Biochemist: The target is a PRC-barrel domain-containing protein from Pseudonocardiaceae: MDRAAVDRLYDCDVLDRHGRPIGPVAELWVADGRPLWATVRRDGGPTLVPIRGAQVRDRRLVVPVEKREVENAPRVGGRELSEAEQAELYEHYGLRLPEQRLVRYERSTGVSAPTSRPSRRARRPRR

The starting nanobody is: QGQLVESGGGLVQPGGSLRLSCADAGDSFSSNTVAWYRQAPGKERELVARIDIFGNTDYADFVKGRFTISRDNAKSTLYLQMNSLKPEDTAMYYCARLGVNIHGYNVDYWGQGTRVTVSA

Predicted structure:
């Protein structure tokens, strides 16, 4: 999956396997350059959801878990995931813990620093 | 609904290689997990490999290391590179688009298949 396609995932709302809304994508977590987890914004705080095997339709990301599982997920987060936090996530969702560590995905920046630019209607994004 | 068309099957000697292709004439290829299945005569259809929209792959135990699944979303095409072929790999090979459901994966629809024959 190219970077532009991964970047478009930030425009998605995440739904559970029954179509119940979970929340919008805030961050992506990758291993070997492939997205495996998303941080979703929720009323109960940012929450990580596994996205391996998900479908994307009409800016909706349908994930193979249930909303109740997400509501009960470990509170982990920050700029990095520790080895212990990663193990806790995989255990919670009943997934096999891989050898690769998850790292936060760095988006392609199309927006310049917010200093001397005019209004958004008059500015072009910068990398 | 899409239409999946497989190609690249044929007759090959043991130890040989083939590359299967599956073109999706529909407009939702990049939105779903896609997979290869196979069915040998007298046997049930079985998963060979699948690849999700992010490029994560899963292989059946019997083919791991010999086959490589890949996808090209720009061309709406799924591939299977088959190396070190054995007579046991003789089967009809089917492209499939998979959906997510509460019981795991289910096939949304199948291609018509392409025949692979591995014989001395």
């Amino acid at each position: 999956m190219d970077r532009a396609a991964v970047d478009r995932l930030y425009d998605c709302d995440v739904l559970d396997r029954h179509g119940r809304p979970i929340g919008p994508v805030a961050e992506l977590w990758v291993a070997d350059g492939r997205p495996l987890w998303a941080t979703v914004r929720r009323d109960g705080g940012p929450t990580l959801v596994p996205i391996r095997g998900a479908q994307v339709r009409d800016r909706r990301l349908v994930v193979p878990v249930e909303k109740r599982e997400v509501e009960n997920a470990p509170r982990v987060g920050g700029r990095e995931l520790s080895e212990a936090e990663q193990a806790e996530l995989y255990e919670h969702y009943g997934l096999r813990l891989p050898e690769q560590r998850l790292v936060r995905y760095e988006r392609s920046t199309g927006v310049s620093a917010p200093t001397s630019r005019p209004s958004r209607r008059a500015r072009r994004p910068r990398r | 609904q899409g239409q999946l068309v497989e190609s690249g099957g044929g007759l090959v000697q043991p130890g040989g290689s083939l590359r299967l292709s599956c073109a999706d004439a529909g407009d939702s290829f990049s939105s779903n997990t896609v997979a290869w299945y196979r069915q040998a005569p007298g046997k049930e259809r079985e998963l060979v490999a699948r690849i999700d929209i992010f490029g994560n792959t899963d292989y059946a135990d019997f083919v791991k290391g010999r086959f490589t699944i890949s996808r090209d979303n720009a061309k709406s095409t799924l591939y299977l590179q088959m190396n070190s072929l054995k007579p046991e790999d003789t089967a009809m090979y089917y492209c499939a688009r998979l959906g997510v459901n509460i019981h795991g994966y289910n096939v949304d629809y199948w291609g018509q298949g392409t025949r692979v024959t591995v014989s001395a």

Structural biologist: All structures and binding outcomes here are computed, not measured.

Biochemist: Numbering each chain sequentially, binder F54 in CDR2 nestles against target M1, L9, P35 and I51, while L98 in CDR3 grazes target Q55. Does F54H/L98K make a better or worse binder?

Structural biologist: A far worse one, by prediction. No reliable pose emerges, but polar histidine may suit that hydrophobic patch poorly.

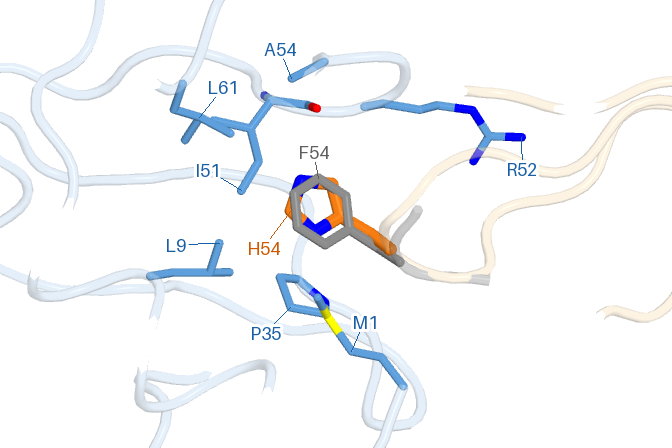
F54H overlaid on the earlier pose, with the old side chain gray, the new orange, and target residues including M1, L9, P35 and I51 blue. These views use one predicted model apiece and draw its polar contacts as dashes; a bond that most other predictions lack is treated as absent in the text.

Biochemist: Back on the starting design, T33 in CDR1 brushes target G53, and G99 in CDR3 brushes target Q55. Does T33V/G99R compromise recognition?

Structural biologist: No, predicted recognition improves, making this the working design. V33 rests against target G53, and binder V100 gains contacts, including a backbone hydrogen bond to target Q55. These may outweigh losses elsewhere and R99's proximity to the target's like-charged R57.

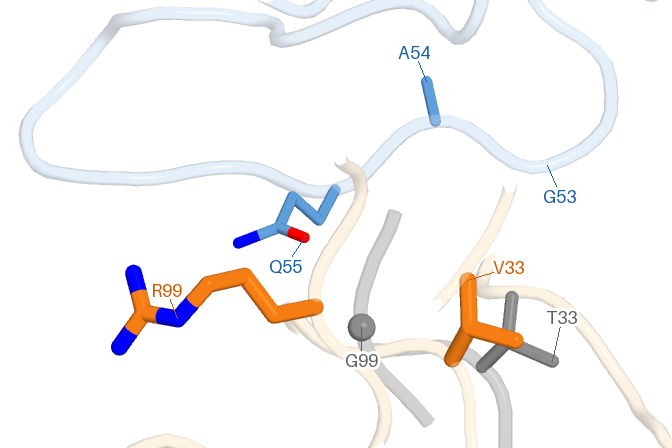
T33V/G99R beside target G53, A54 and Q55.

Biochemist: Binder N56 in CDR2 leans on target R52, and D108 in CDR3 forms a salt bridge with target R57. How does N56R/D108L affect the thermodynamic favourability of binding?

Structural biologist: It is predicted to drop sharply, with no dependable pose. Adding positive charge and removing negative charge near target arginines could both hurt.

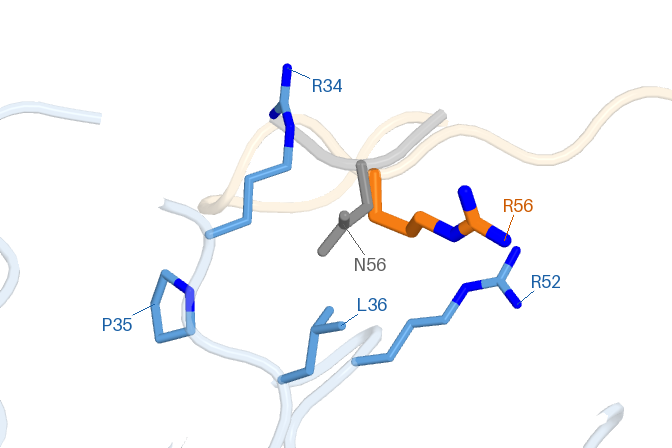
N56R beside target R34, L36 and R52.

Biochemist: In CDR3, R99 lies near target R57, while Y105 touches target G53 and hydrogen-bonds to its backbone. Does R99Y/Y105N weaken or strengthen binding?

Structural biologist: It weakens predicted binding. Y99 only skims target Q55 and N105 has no stable contact, so losing Y105 may outweigh any relief from repulsion.

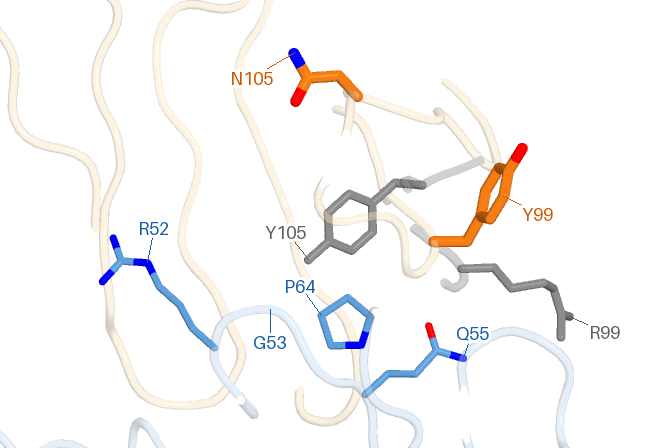
R99Y/Y105N beside target G53 and Q55.

Biochemist: Binder V33 rests on target G53, and I53 in CDR2 grazes target M1, A54 and V56. Is V33A/I53V worth pursuing?

Structural biologist: No, it is expected to bind far worse. V53 still grazes target A54 and V56, but A33 loses its contact, probably because alanine is too short.

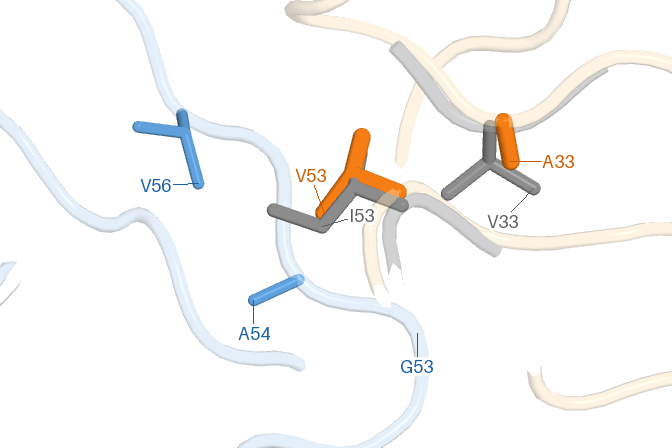
V33A/I53V beside target G53, A54 and V56.

Biochemist: Binder L98 brushes target Q55, and D108 pairs with target R57. Could you assess whether L98I/D108Y gives a better or worse binder?

Structural biologist: A much worse one, as modelled. I98 keeps the faint contact, but the salt bridge disappears, as does binder Y105's hydrogen bond. Both trials removing D108 suggest its charge helps, though neither isolates it.

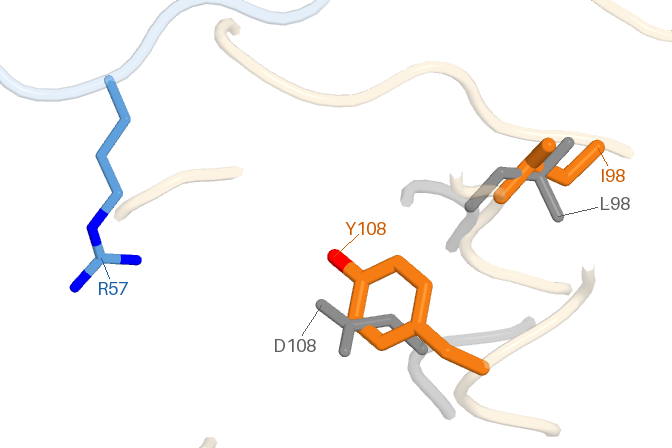
L98I/D108Y beside target R57.

Biochemist: In CDR2, D52 touches target G53 and hydrogen-bonds to its backbone, while G55 skims target R34. Does D52Y/G55Y compromise recognition?

Structural biologist: Yes, predicted recognition suffers. Y52 meets target R52 and G53, and Y55 reaches target M1. The added surface apparently cannot replace the lost hydrogen bond and binder V33's lost contact.

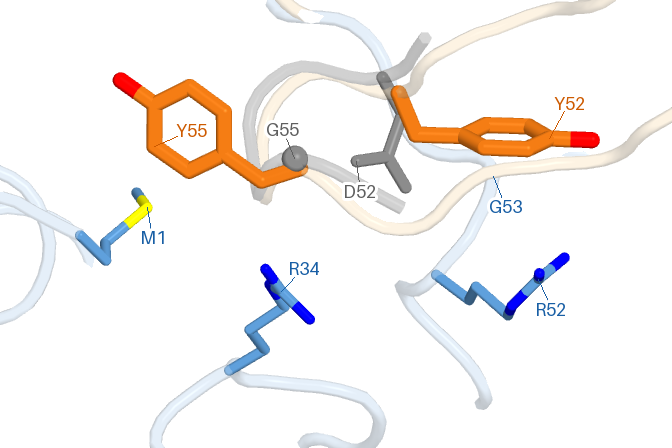
D52Y/G55Y beside target M1, R34, R52 and G53.

Biochemist: Binder N56 contacts target R52, and R99 sits near target R57. What does N56F/R99Q do to the favourability of binding?

Structural biologist: Computed favourability falls steeply. F56 spreads across target R34, L36 and R52, Q99 grazes target Q55, and binder F54 loses a backbone hydrogen bond to target R34. The extra ring may displace CDR2.

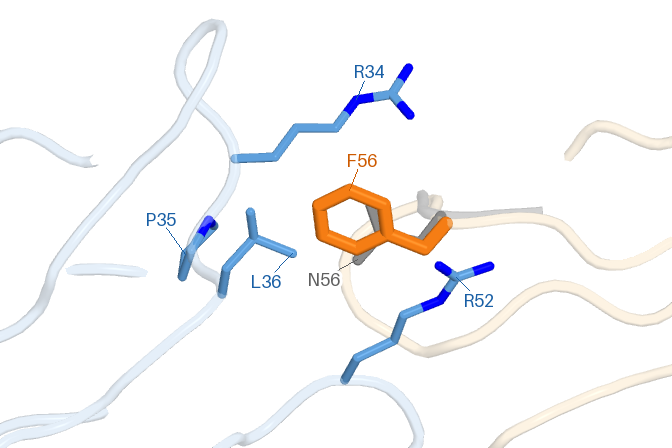
N56F beside target R34, L36 and R52.

Biochemist: Again, binder D52 hydrogen-bonds to target G53, and G55 skims target R34. Does D52N/G55S weaken or strengthen binding?

Structural biologist: It greatly weakens predicted binding. Without a trustworthy pose, I can only suggest that the loop prefers aspartate's charge, glycine's flexibility, or both.

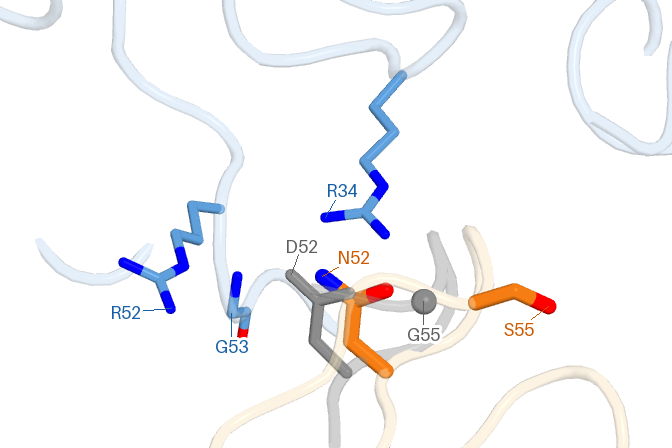
D52N/G55S beside target R34, R52 and G53.

Biochemist: In CDR3, N101 brushes target R17, while I102 makes a backbone hydrogen bond to it and touches target H18. Is N101D/I102P worth pursuing?

Structural biologist: Yes, it is predicted to bind better and becomes the working design. Both positions keep their contacts, which leaves the gain unexplained. Proline may stiffen the loop, and aspartate may complement target R17's charge.

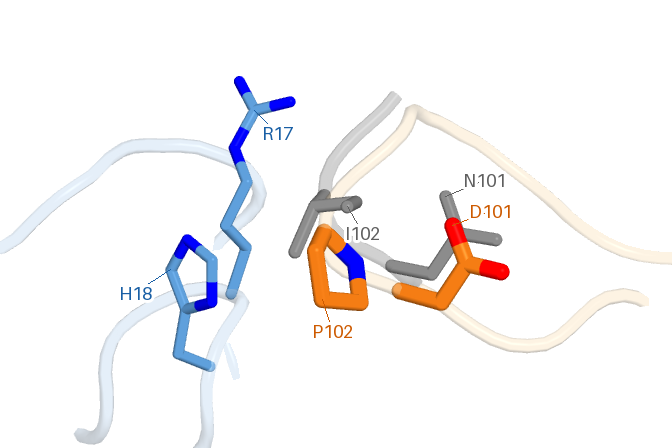
N101D/I102P beside target R17 and H18.

Biochemist: Binder I53 now touches target M1. Binder V100 sits among target R17, Q55, V62 and P64. Does I53Y/V100D make a better or worse binder?

Structural biologist: A far worse one is predicted, with no convincing pose. Burying aspartate in a partly nonpolar site is probably costly, though tyrosine's bulk may contribute.

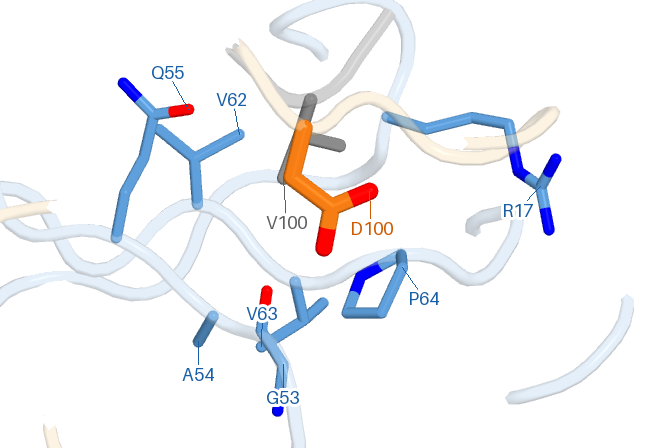
V100D overlaid on the earlier pose, beside target R17, Q55, V62 and P64.

Biochemist: S31 in CDR1 lies against target V56, their backbones hydrogen-bonded, and binder F54 occupies the hydrophobic patch. Does S31N/F54Q compromise recognition?

Structural biologist: Yes, severely, in the prediction. The pose is uncertain, but glutamine, like histidine, may be too polar for that patch.

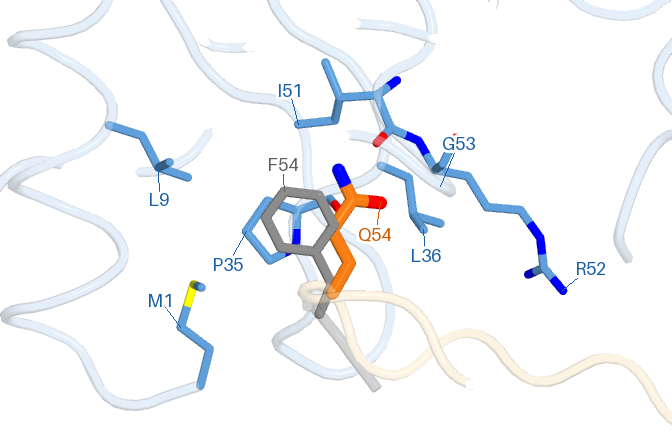
F54Q overlaid on the earlier pose, beside target M1, L9, P35 and I51.

Biochemist: With binder F54 in that patch and P102 contacting target R17 and H18, how does F54V/P102N affect the favourability of binding?

Structural biologist: Predicted favourability drops greatly. N102 adds a hydrogen bond to target H18, but V54, while touching target V6, L9 and P35, loses hold of M1, R34 and I51. Size and shape seem to matter alongside hydrophobicity.

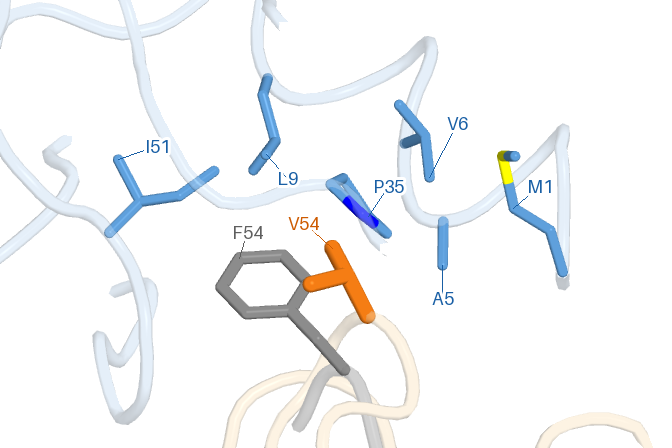
F54V beside target V6, L9, P35 and I51.

Biochemist: Binder S31 pairs with target V56, and V100 lies against target R17, Q55, V62 and P64. Does S31E/V100I weaken or strengthen binding?

Structural biologist: Neither; predicted binding is about level, so the working design stays. E31 preserves the backbone pairing, and I100 additionally reaches target A54 and V63, suggesting room for a slightly larger hydrophobic residue.

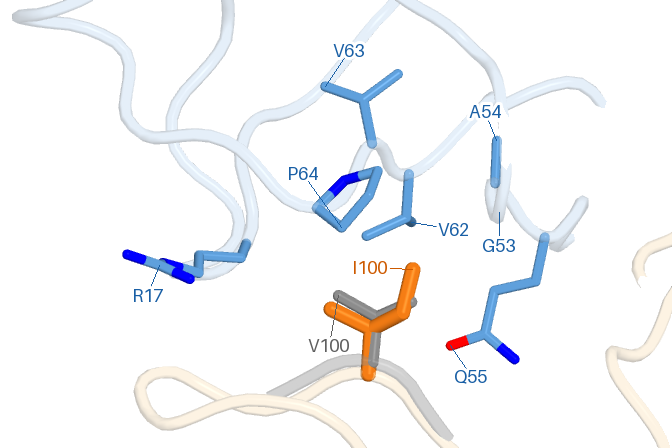
V100I beside target A54, Q55, V62, V63 and P64.

Biochemist: T57 in CDR2 makes a backbone hydrogen bond to target R52, and G104 in CDR3 grazes target R17. Is T57P/G104R worth pursuing?

Structural biologist: No, it is expected to bind worse. Those contacts persist, but binder F54 and N56 lose hydrogen bonds to target R34 and R52, respectively. Proline may distort CDR2.

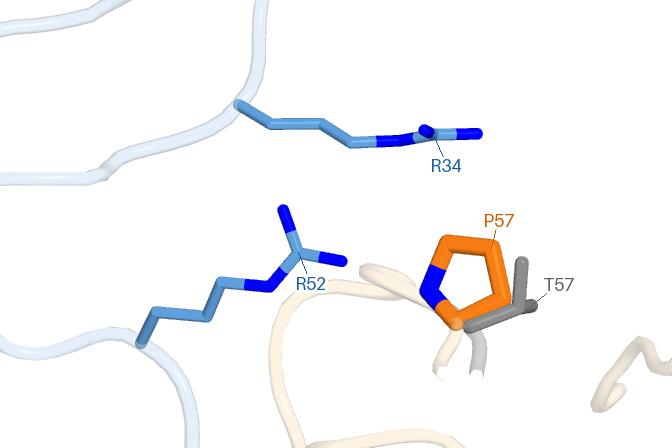
T57P beside target R34 and R52.

Biochemist: Binder N56 hydrogen-bonds to target R52, and P102 to target R17 through the backbone. Does N56L/P102S give a better or worse binder?

Structural biologist: A worse one, as modelled. L56 still touches target R52, and S102 target H18, but both bonds vanish, along with binder T57's. Those losses plausibly explain the decline.

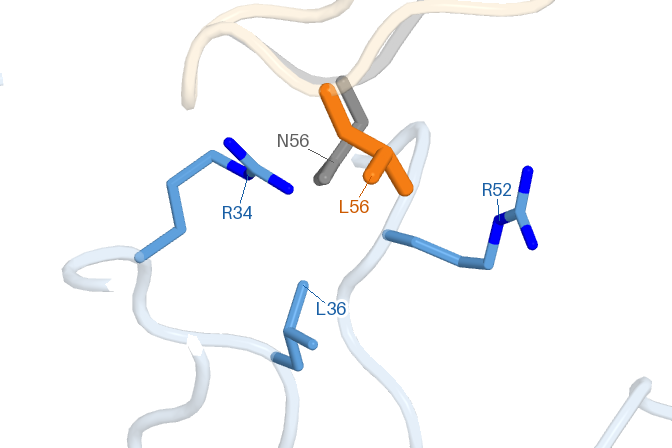
N56L beside target R34, L36 and R52.

Biochemist: Binder S31 pairs with target V56's backbone, and D101 brushes target R17. Does S31I/D101Y compromise recognition?

Structural biologist: Yes, predicted recognition is much poorer. Y101 still brushes target R17, but I31 loses the backbone pairing. Isoleucine's branching may interfere, and removing aspartate's charge could also matter.

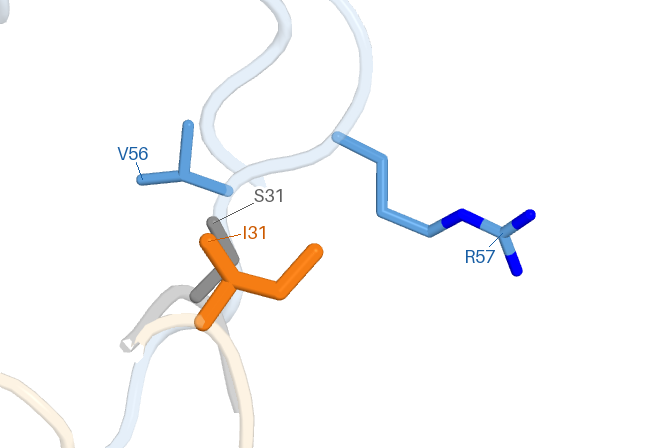
S31I beside target V56 and R57.

Biochemist: Which design comes out best overall?

Structural biologist: The one carrying the substitutions T33V/G99R/N101D/I102P. It is predicted to bind far better than the start, with moderate confidence in its interface: QGQLVESGGGLVQPGGSLRLSCADAGDSFSSNVVAWYRQAPGKERELVARIDIFGNTDYADFVKGRFTISRDNAKSTLYLQMNSLKPEDTAMYYCARLRVDPHGYNVDYWGQGTRVTVSA

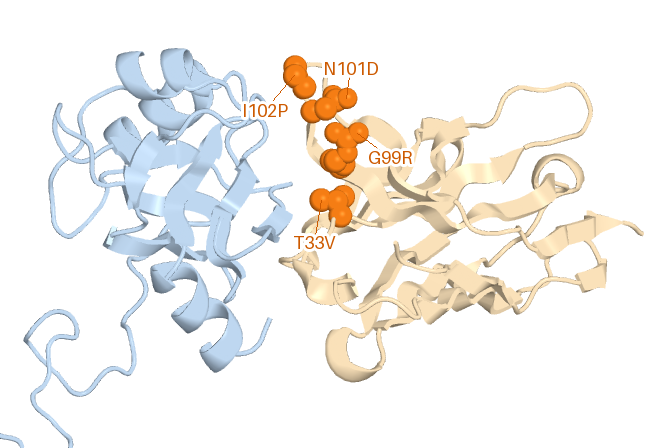
The final complex, with the target pale blue, the binder pale orange and the substituted side chains as orange spheres.

Biochemist: What does this target want from a binder?

Structural biologist: The substitutions come in pairs, so individual preferences are inferences. The predictions favour a large nonpolar ring at binder position 54, against target M1, L9, P35 and I51, and valine or isoleucine at binder 100, beside target V62 and P64.

Around target R52 and G53, they favour hydrogen bonds from binder D52, N56, T57 and Y105, nonpolar contact from V33, and a salt bridge from the unvaried D58. Binder 31 should preserve backbone pairing with target V56, as serine and glutamate do, while binder D101 with P102 suits target R17 and H18. Binder D108 seems worth keeping, although its salt bridge is not evident in the final model.

They argue against polar or smaller residues at binder 54, charge at 100, and bulky replacements for D52 or N56, which can add contact while costing hydrogen bonds.